Swaps in a nanobody against an Actinokineospora anti-sigma factor antagonist

Target, the anti-sigma factor antagonist: MNNEPVTATVERGEGRVVVRVSGEVDMATAPVLAEALDRAFTGGDPARVVVDLTGVSFFASSGLALLAQTSARARDTDTDVVVVVAPGGPTERAITVTSMDRSIRVVHDLAGATSDSA

Starting nanobody (both chains numbered sequentially): QVQLVESGGGLVQAGDSLRLSCAASGLTSSIFVMGWFRQAPGREREFVASIIGDIILGYGTDSVKGRFAISRDNAKNTMYLQMNSLKPEDTAVYYCAAIRFGYPVGEYDYWGQGTQVTVSS

Predicted starting complex, target first:
Amino acid sequence: MNNEPVTATVERGEGRVVVRVSGEVDMATAPVLAEALDRAFTGGDPARVVVDLTGVSFFASSGLALLAQTSARARDTDTDVVVVVAPGGPTERAITVTSMDRSIRVVHDLAGATSDSA
Amino acid sequence: QVQLVESGGGLVQAGDSLRLSCAASGLTSSIFVMGWFRQAPGREREFVASIIGDIILGYGTDSVKGRFAISRDNAKNTMYLQMNSLKPEDTAVYYCAAIRFGYPVGEYDYWGQGTQVTVSS
Repeated sequence: MNNEPVTATVERGEGRVVVRVSGEVDMATAPVLAEALDRAFTGGDPARVVVDLTGVSFFASSGLALLAQTSARARDTDTDVVVVVAPGGPTERAITVTSMDRSIRVVHDLAGATSDSA
Repeated sequence: QVQLVESGGGLVQAGDSLRLSCAASGLTSSIFVMGWFRQAPGREREFVASIIGDIILGYGTDSVKGRFAISRDNAKNTMYLQMNSLKPEDTAVYYCAAIRFGYPVGEYDYWGQGTQVTVSS
């Protein structure tokens, strides 16, 4: 059905935080993701924040604004941010169309997000 | 209806600076993506920079990063591209573009007519 809620969970461990998102990200649901991202940055000063968007089925410009804000915050706090997207999915398309992947690190699976690849 | 009008292009010498403007009308929200593209003769259109509201999303190639700066004045509904240390390779028609609000982000929906920037040595 078309009313599946957006969810955003925060998991902490080993100096990193994983924010896992599923559902539709638009202007009405973006506050859920924003709150989760804020919690990720304000608890424990993690060395890395991983934003797992592989479960996102719809990604509007409000989602891009949040990723941009997250990237800026990471730079100000010396935090590494990595975004995980499903190949060919709506989030990857949005990031590549706007070339945001040149400003934020994007990988296709969580294993790539937890390594210090060059 | 959305209309984008670029201005500020012209003929300059290598090393000069130039500021492009894109006046937008018919936009219904400040939460949408705008961008600059450029196209030199015989080349494919190239992404230069993008912004949402006053938040920079990204810059194109390494050759523009650090020399060009995108910004937006939401009160005037105008986007800018400050181009410093211009090189002959920056010669191109520069286009303003925007992504439609409220839809999944997939491509730029609106385009301006372009403004010519020519950089001579």

Nothing here has been measured: all structures and effects on binding are computed predictions.

1. The predicted binding call for L57F is a loss. In the binder's CDR2, L57 nestles against target T98 and M100. Phenylalanine keeps the backbone hydrogen bond to target S103 but loses that packing, and binder I52 and G60 let go of target A65 and R102. The ring probably fits poorly, and the starting design remains the parent sequence.

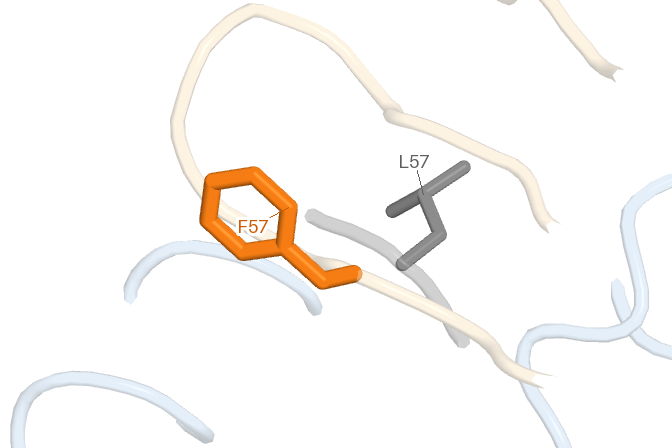
L57F, with the old binder laid onto the new pose: old side chains are gray, new ones orange and target residues blue, though none is close enough to draw here. Dashes in these pictures mark polar contacts in a single prediction; the discussion ignores those that don't recur across predictions.

2. The G58Y/Y108T complex is predicted to bind far less tightly than the parent's. Binder G58 (CDR2) grazes target S99, and Y108 (CDR3) rests on target V97. The variant has no reliable pose, so crowding at 58 and lost packing at 108 are only guesses.

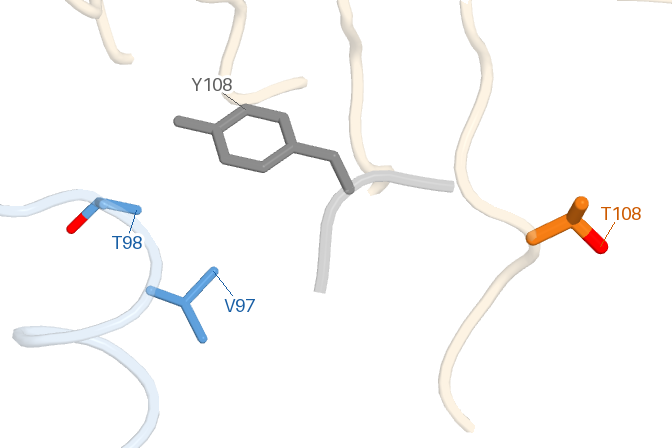
Y108T laid onto the parent's pose, beside target V97 and T98.

3. F32D is a predicted gain for binding. The CDR1 phenylalanine hardly reaches target S61, whereas aspartate sits against it and forms a hydrogen bond. A small polar partner plausibly suits serine better than a greasy ring does. F32D enters the parent sequence.

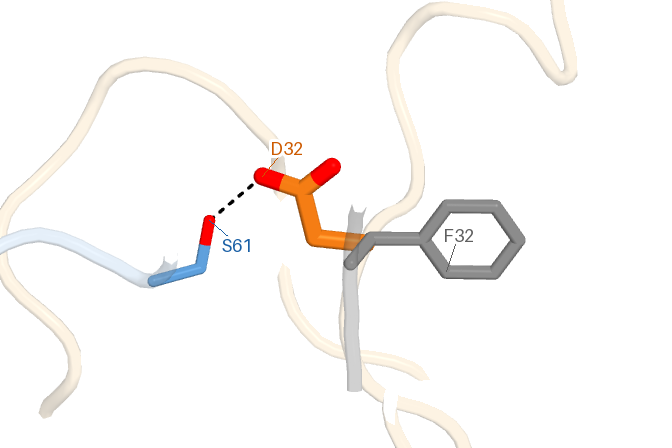
F32D beside target S61.

4. F101A/G106D appears to improve modelled binding, and both CDR3 swaps carry forward. Alanine gives up the ring's contact with target M27. Aspartate keeps the backbone hydrogen bond to target R93 and adds a salt bridge to it. Charge pairing is a tempting explanation, but neither swap is tested alone.

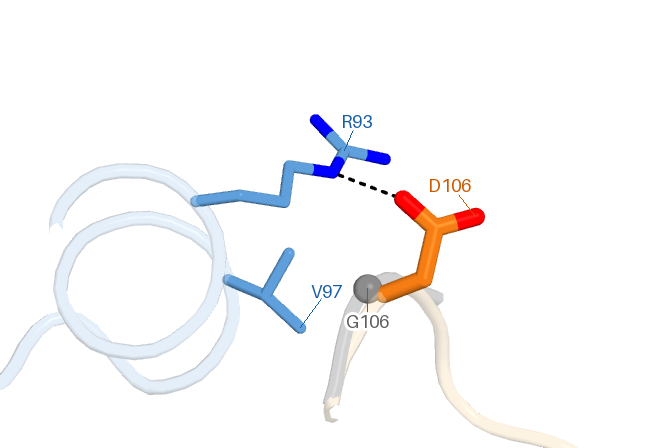
G106D with target R93 and V97.

5. Relative to the parent sequence, A101S/Y103I/D106S gives a roughly equivalent predicted binder and is not kept. Binder 101 and 103 stay at the fringe of target S61 and F58 to S61, respectively. S106 loses both bonds to target R93, suggesting that the salt bridge is dispensable.

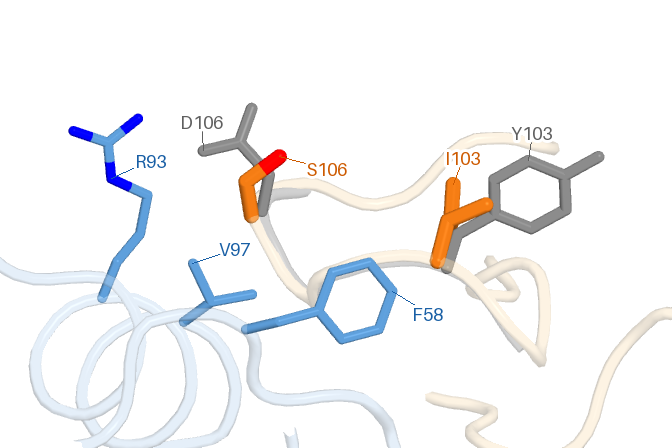
D106S and Y103I with target F58, R93 and V97.

6. For L57M/Y108I, the computed call is a loss. M57 trades target M100 for L64 while holding T98 and S103, and I108 still meets target V97. Binder S50 loses its hydrogen bond to the target T98 backbone, and D106 loses its salt bridge. Both swaps are hydrophobic, so shape may matter as well as greasiness.

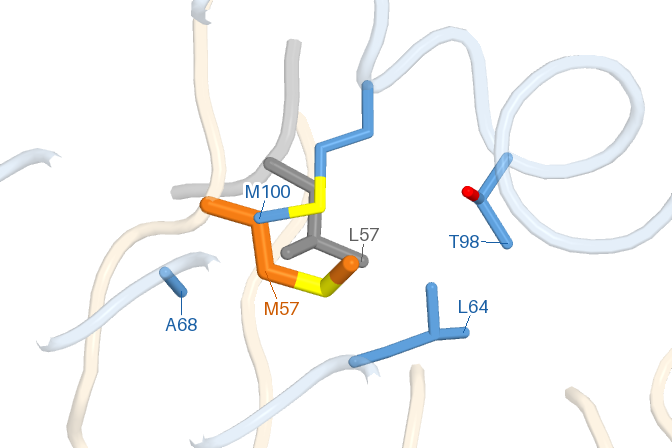
L57M among target L64, A68, T98 and M100.

7. The D106K complex is expected to bind about as tightly as the parent's. Lysine gives up both bonds to target R93 and lies against it instead, perhaps using its aliphatic stem. Even charge reversal seems tolerated, though the parent keeps D106.

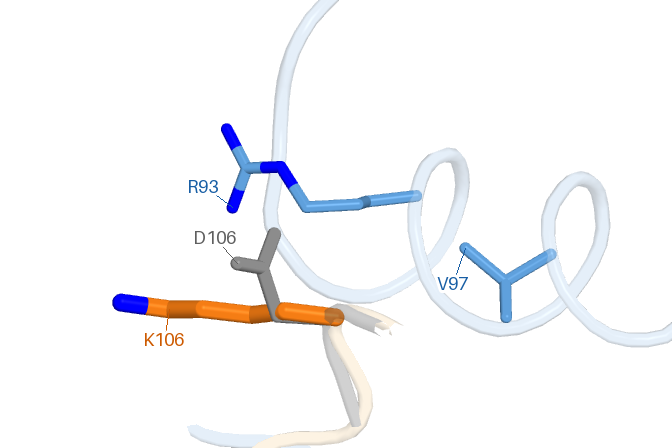
D106K with target R93 and V97.

8. Y103G is essentially binding-neutral in the prediction. The tyrosine only skims target F58 to S61, which may be why its ring is expendable. Binder V105 loses a backbone hydrogen bond to target F59, while framework F47 picks up target T98. The parent is unchanged.

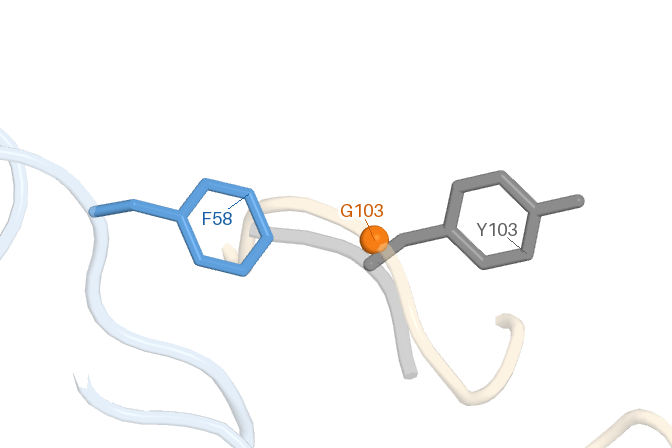
Y103G beside target F58.

9. P104Y/D106G appears to impair predicted binding. Binder P104 lies against target F58, which tyrosine merely brushes. G106 keeps its backbone bond to target R93 without the salt bridge, and V105 loses its bond to target F59. Since 106 accepts serine and lysine, losing proline is a plausible cause, although glycine could also loosen the loop.

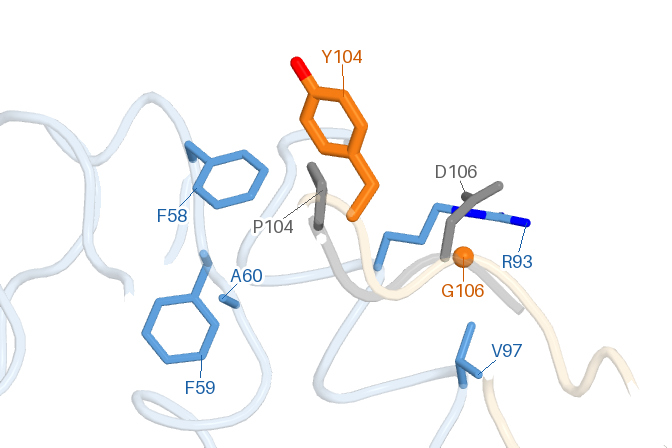
P104Y and D106G with target F58, F59, A60, R93 and V97.

10. Compared with the parent sequence, I55N/Y59N/V105Q makes a poorer predicted binder. N55 keeps target A68 but drops Q69, and N59 stays peripheral. Q105 retains target S61, L64 and A94 but loses A60, V97 and the F59 backbone bond. Binder D32, G60 and D106 also lose hydrogen bonds, though I31 gains contacts with target S61 and S62. Polar amides may suit these largely nonpolar spots badly, but no swap is isolated.

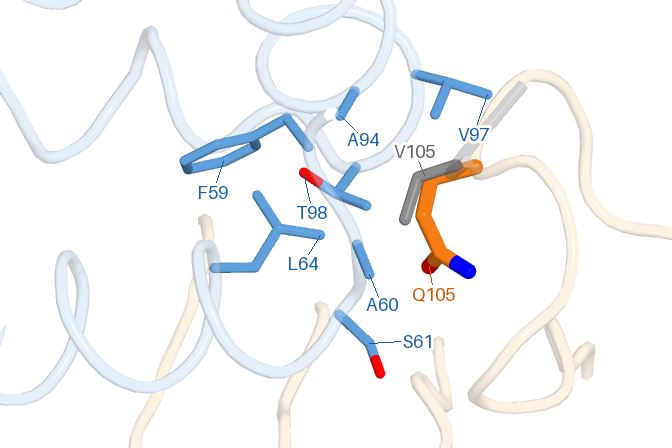
V105Q with target F59, A60, S61, L64, A94, V97 and T98.

11. The predicted call for D32Y is no real change, so D32 stays. Tyrosine loses the hydrogen bond to target S61 and finds no lasting contact. That bond alone therefore seems insufficient to explain trial 3.

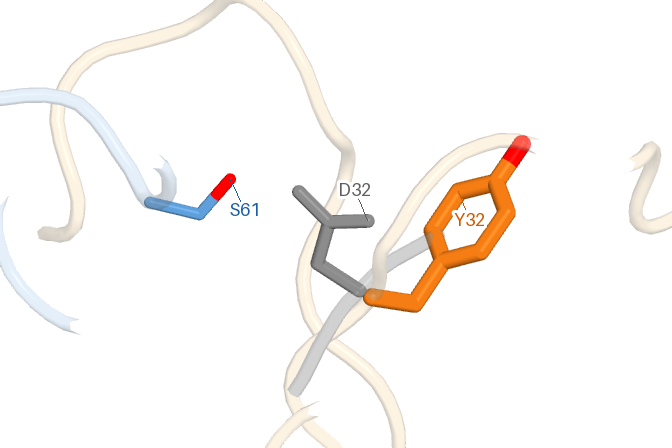
D32Y beside target S61.

12. The D32G/A101S/Y103G complex is modelled as about as tight as the parent's and is not adopted. The hydrogen bond to target S61 passes from binder 32 to the backbone of 101, while G103 remains marginal. Binder V105 switches its backbone bond from target F59 to A94. These exchanges may cancel out.

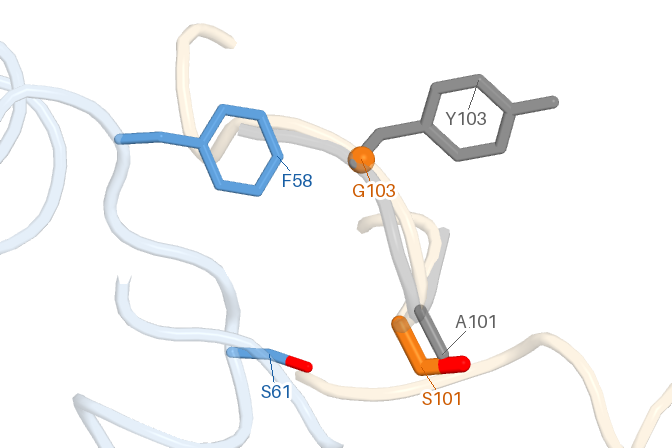
Y103G and A101S with target F58 and S61.

13. P104S/D106S/Y108W is computed to be about neutral, leaving the parent in place. S104 still meets target F58, and S106 keeps only the backbone bond to target R93. W108 leans on target T98 and hydrogen-bonds to the V97 backbone. Binder I31 and F47 gain contacts as D32 loses its bond. Proline thus seems replaceable, at least in this company.

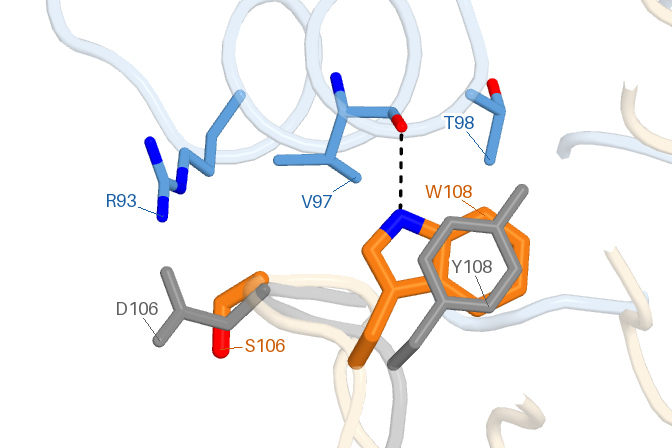
Y108W and D106S with target R93, V97 and T98.

14. I52E/L57K/Y108W appears to impair predicted binding severely. No trustworthy pose emerges. In the parent, binder I52 covers target S61 and A65, and L57 covers T98 and M100. As W108 is tolerated in trial 13, the likelier problem is burying two charges on this uncharged patch.

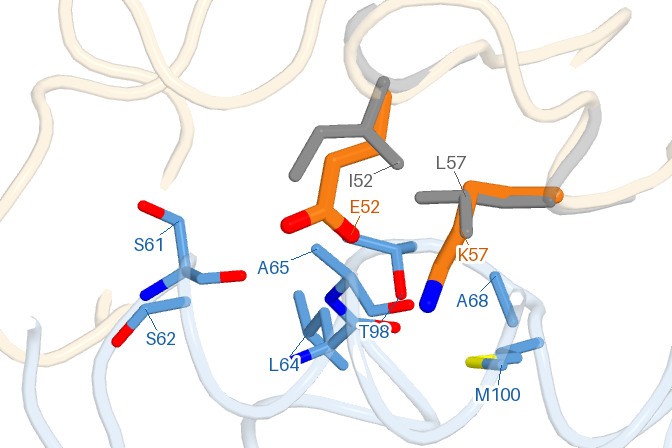
L57K and I52E laid onto the parent's pose, near target S61, L64, A65, T98 and M100.

15. Relative to the parent sequence, I52V/I55L/Y108F makes a better predicted binder, and all three carry forward. V52 keeps target A65 but releases S61, L55 holds A68 and Q69, and F108 stays on V97. Binder F47 gains target T98. These conservative swaps may refine the fit, but the contacts single out none of them.

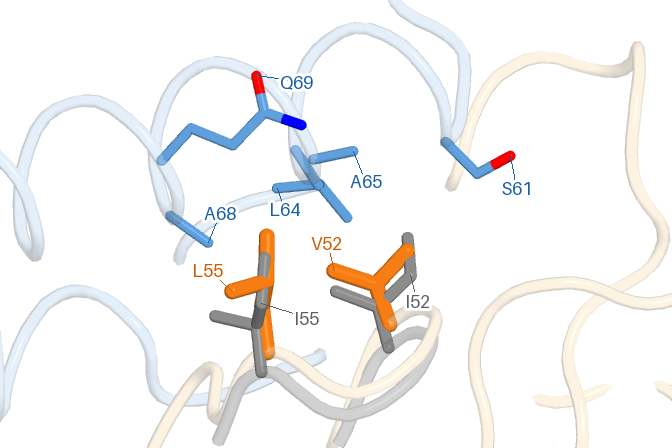
I55L and I52V with target S61, L64, A65, A68 and Q69.

16. The modelled call for L57N/Y59N/Y103S is a loss. N57 hydrogen-bonds to target S103 and touches S99 and M100, but abandons L64 and T98. Binder V52 and L55 shift toward target M100, and G60 loses its bond to target R102. Binder 59 and 103 have little contact either way, so removing leucine is the likeliest cause.

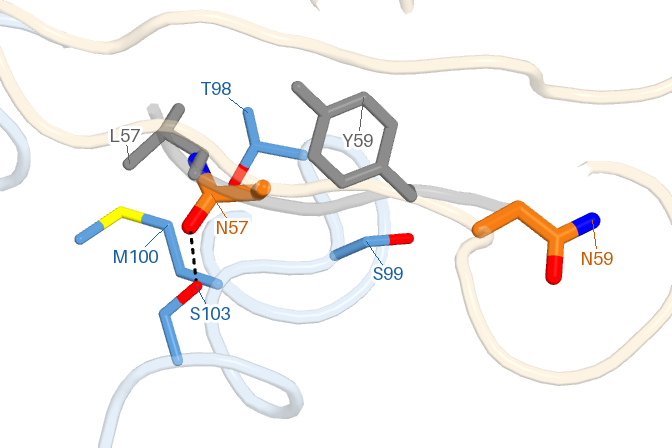
L57N and Y59N near target T98, S99, M100 and S103, with the old binder laid onto the new pose.

17. I99L/G102T/P104N is a large predicted loss for binding. In CDR3, L99 and T102 remain at the edge of target T98 and F58. N104 keeps target F58 and adds a hydrogen bond to the F59 backbone, while binder A101 gains one to target S61. The contacts do not explain the result; strain from replacing glycine and proline is one possibility.

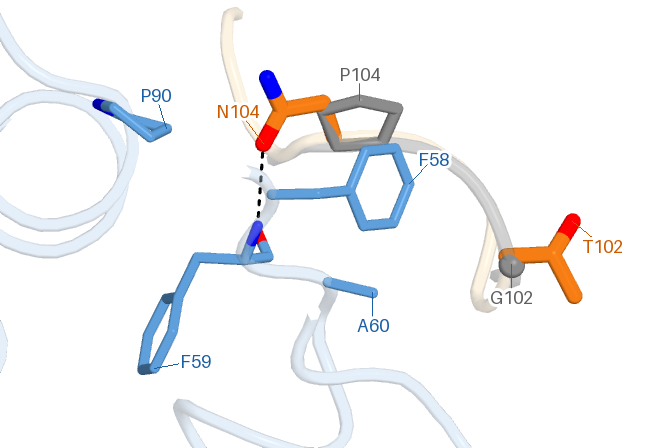
P104N and G102T with target F58, F59, A60 and P90.

18. D32S/V52I/D106S appears to have little effect on computed binding and is not kept. S32 loses hold of target S61, which I52 now reaches. S106 lies against target R93 and retains the backbone bond without the salt bridge, again suggesting latitude at 32 and 106.

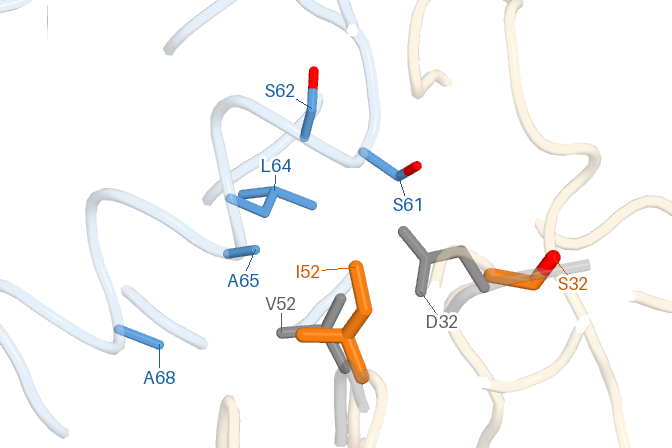
V52I and D32S with target S61, S62, L64, A65 and A68.

The best design comes from trial 15, carries F32D/I52V/I55L/F101A/G106D/Y108F, and is predicted to bind far better than the start, with a confidently modelled interface: QVQLVESGGGLVQAGDSLRLSCAASGLTSSIDVMGWFRQAPGREREFVASIVGDLILGYGTDSVKGRFAISRDNAKNTMYLQMNSLKPEDTAVYYCAAIRAGYPVDEFDYWGQGTQVTVSS

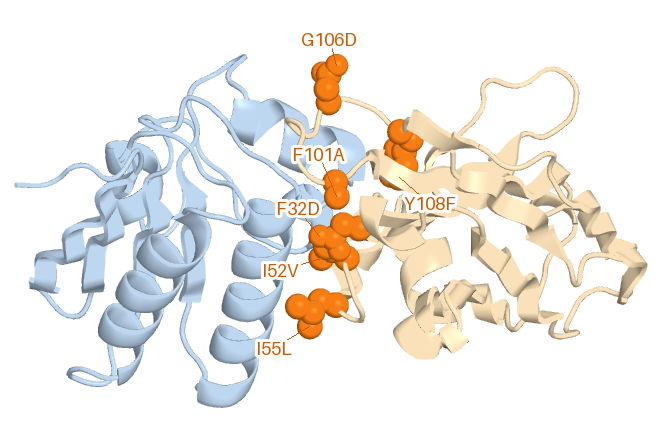
The final complex, target pale blue and binder pale orange, with side chains that differ from the start as orange spheres.

The predictions favor aliphatic CDR2 side chains against the target's helices: binder V52 on A65, L55 on A68 and Q69, and L57 on L64, T98 and M100. Every variant replacing L57 fares worse. In CDR3 they favor a compact residue such as proline at 104 against target F58, valine at 105 against A60, S61, L64 and A94, and an aromatic at 108 beside V97.

Binder F47 adds packing on target T98 and S99, and S50 and G60 supply hydrogen bonds to T98 and R102. Aspartates at binder 32 and 106 pair with target S61 and R93, but both positions tolerate alternatives, as does 103. The predictions argue against charges at binder 52 and 57, polar amides at 55, 57 and 105, small or branched aliphatic residues at 108, and replacing G58 or G102, although those warnings all rest on combined swaps.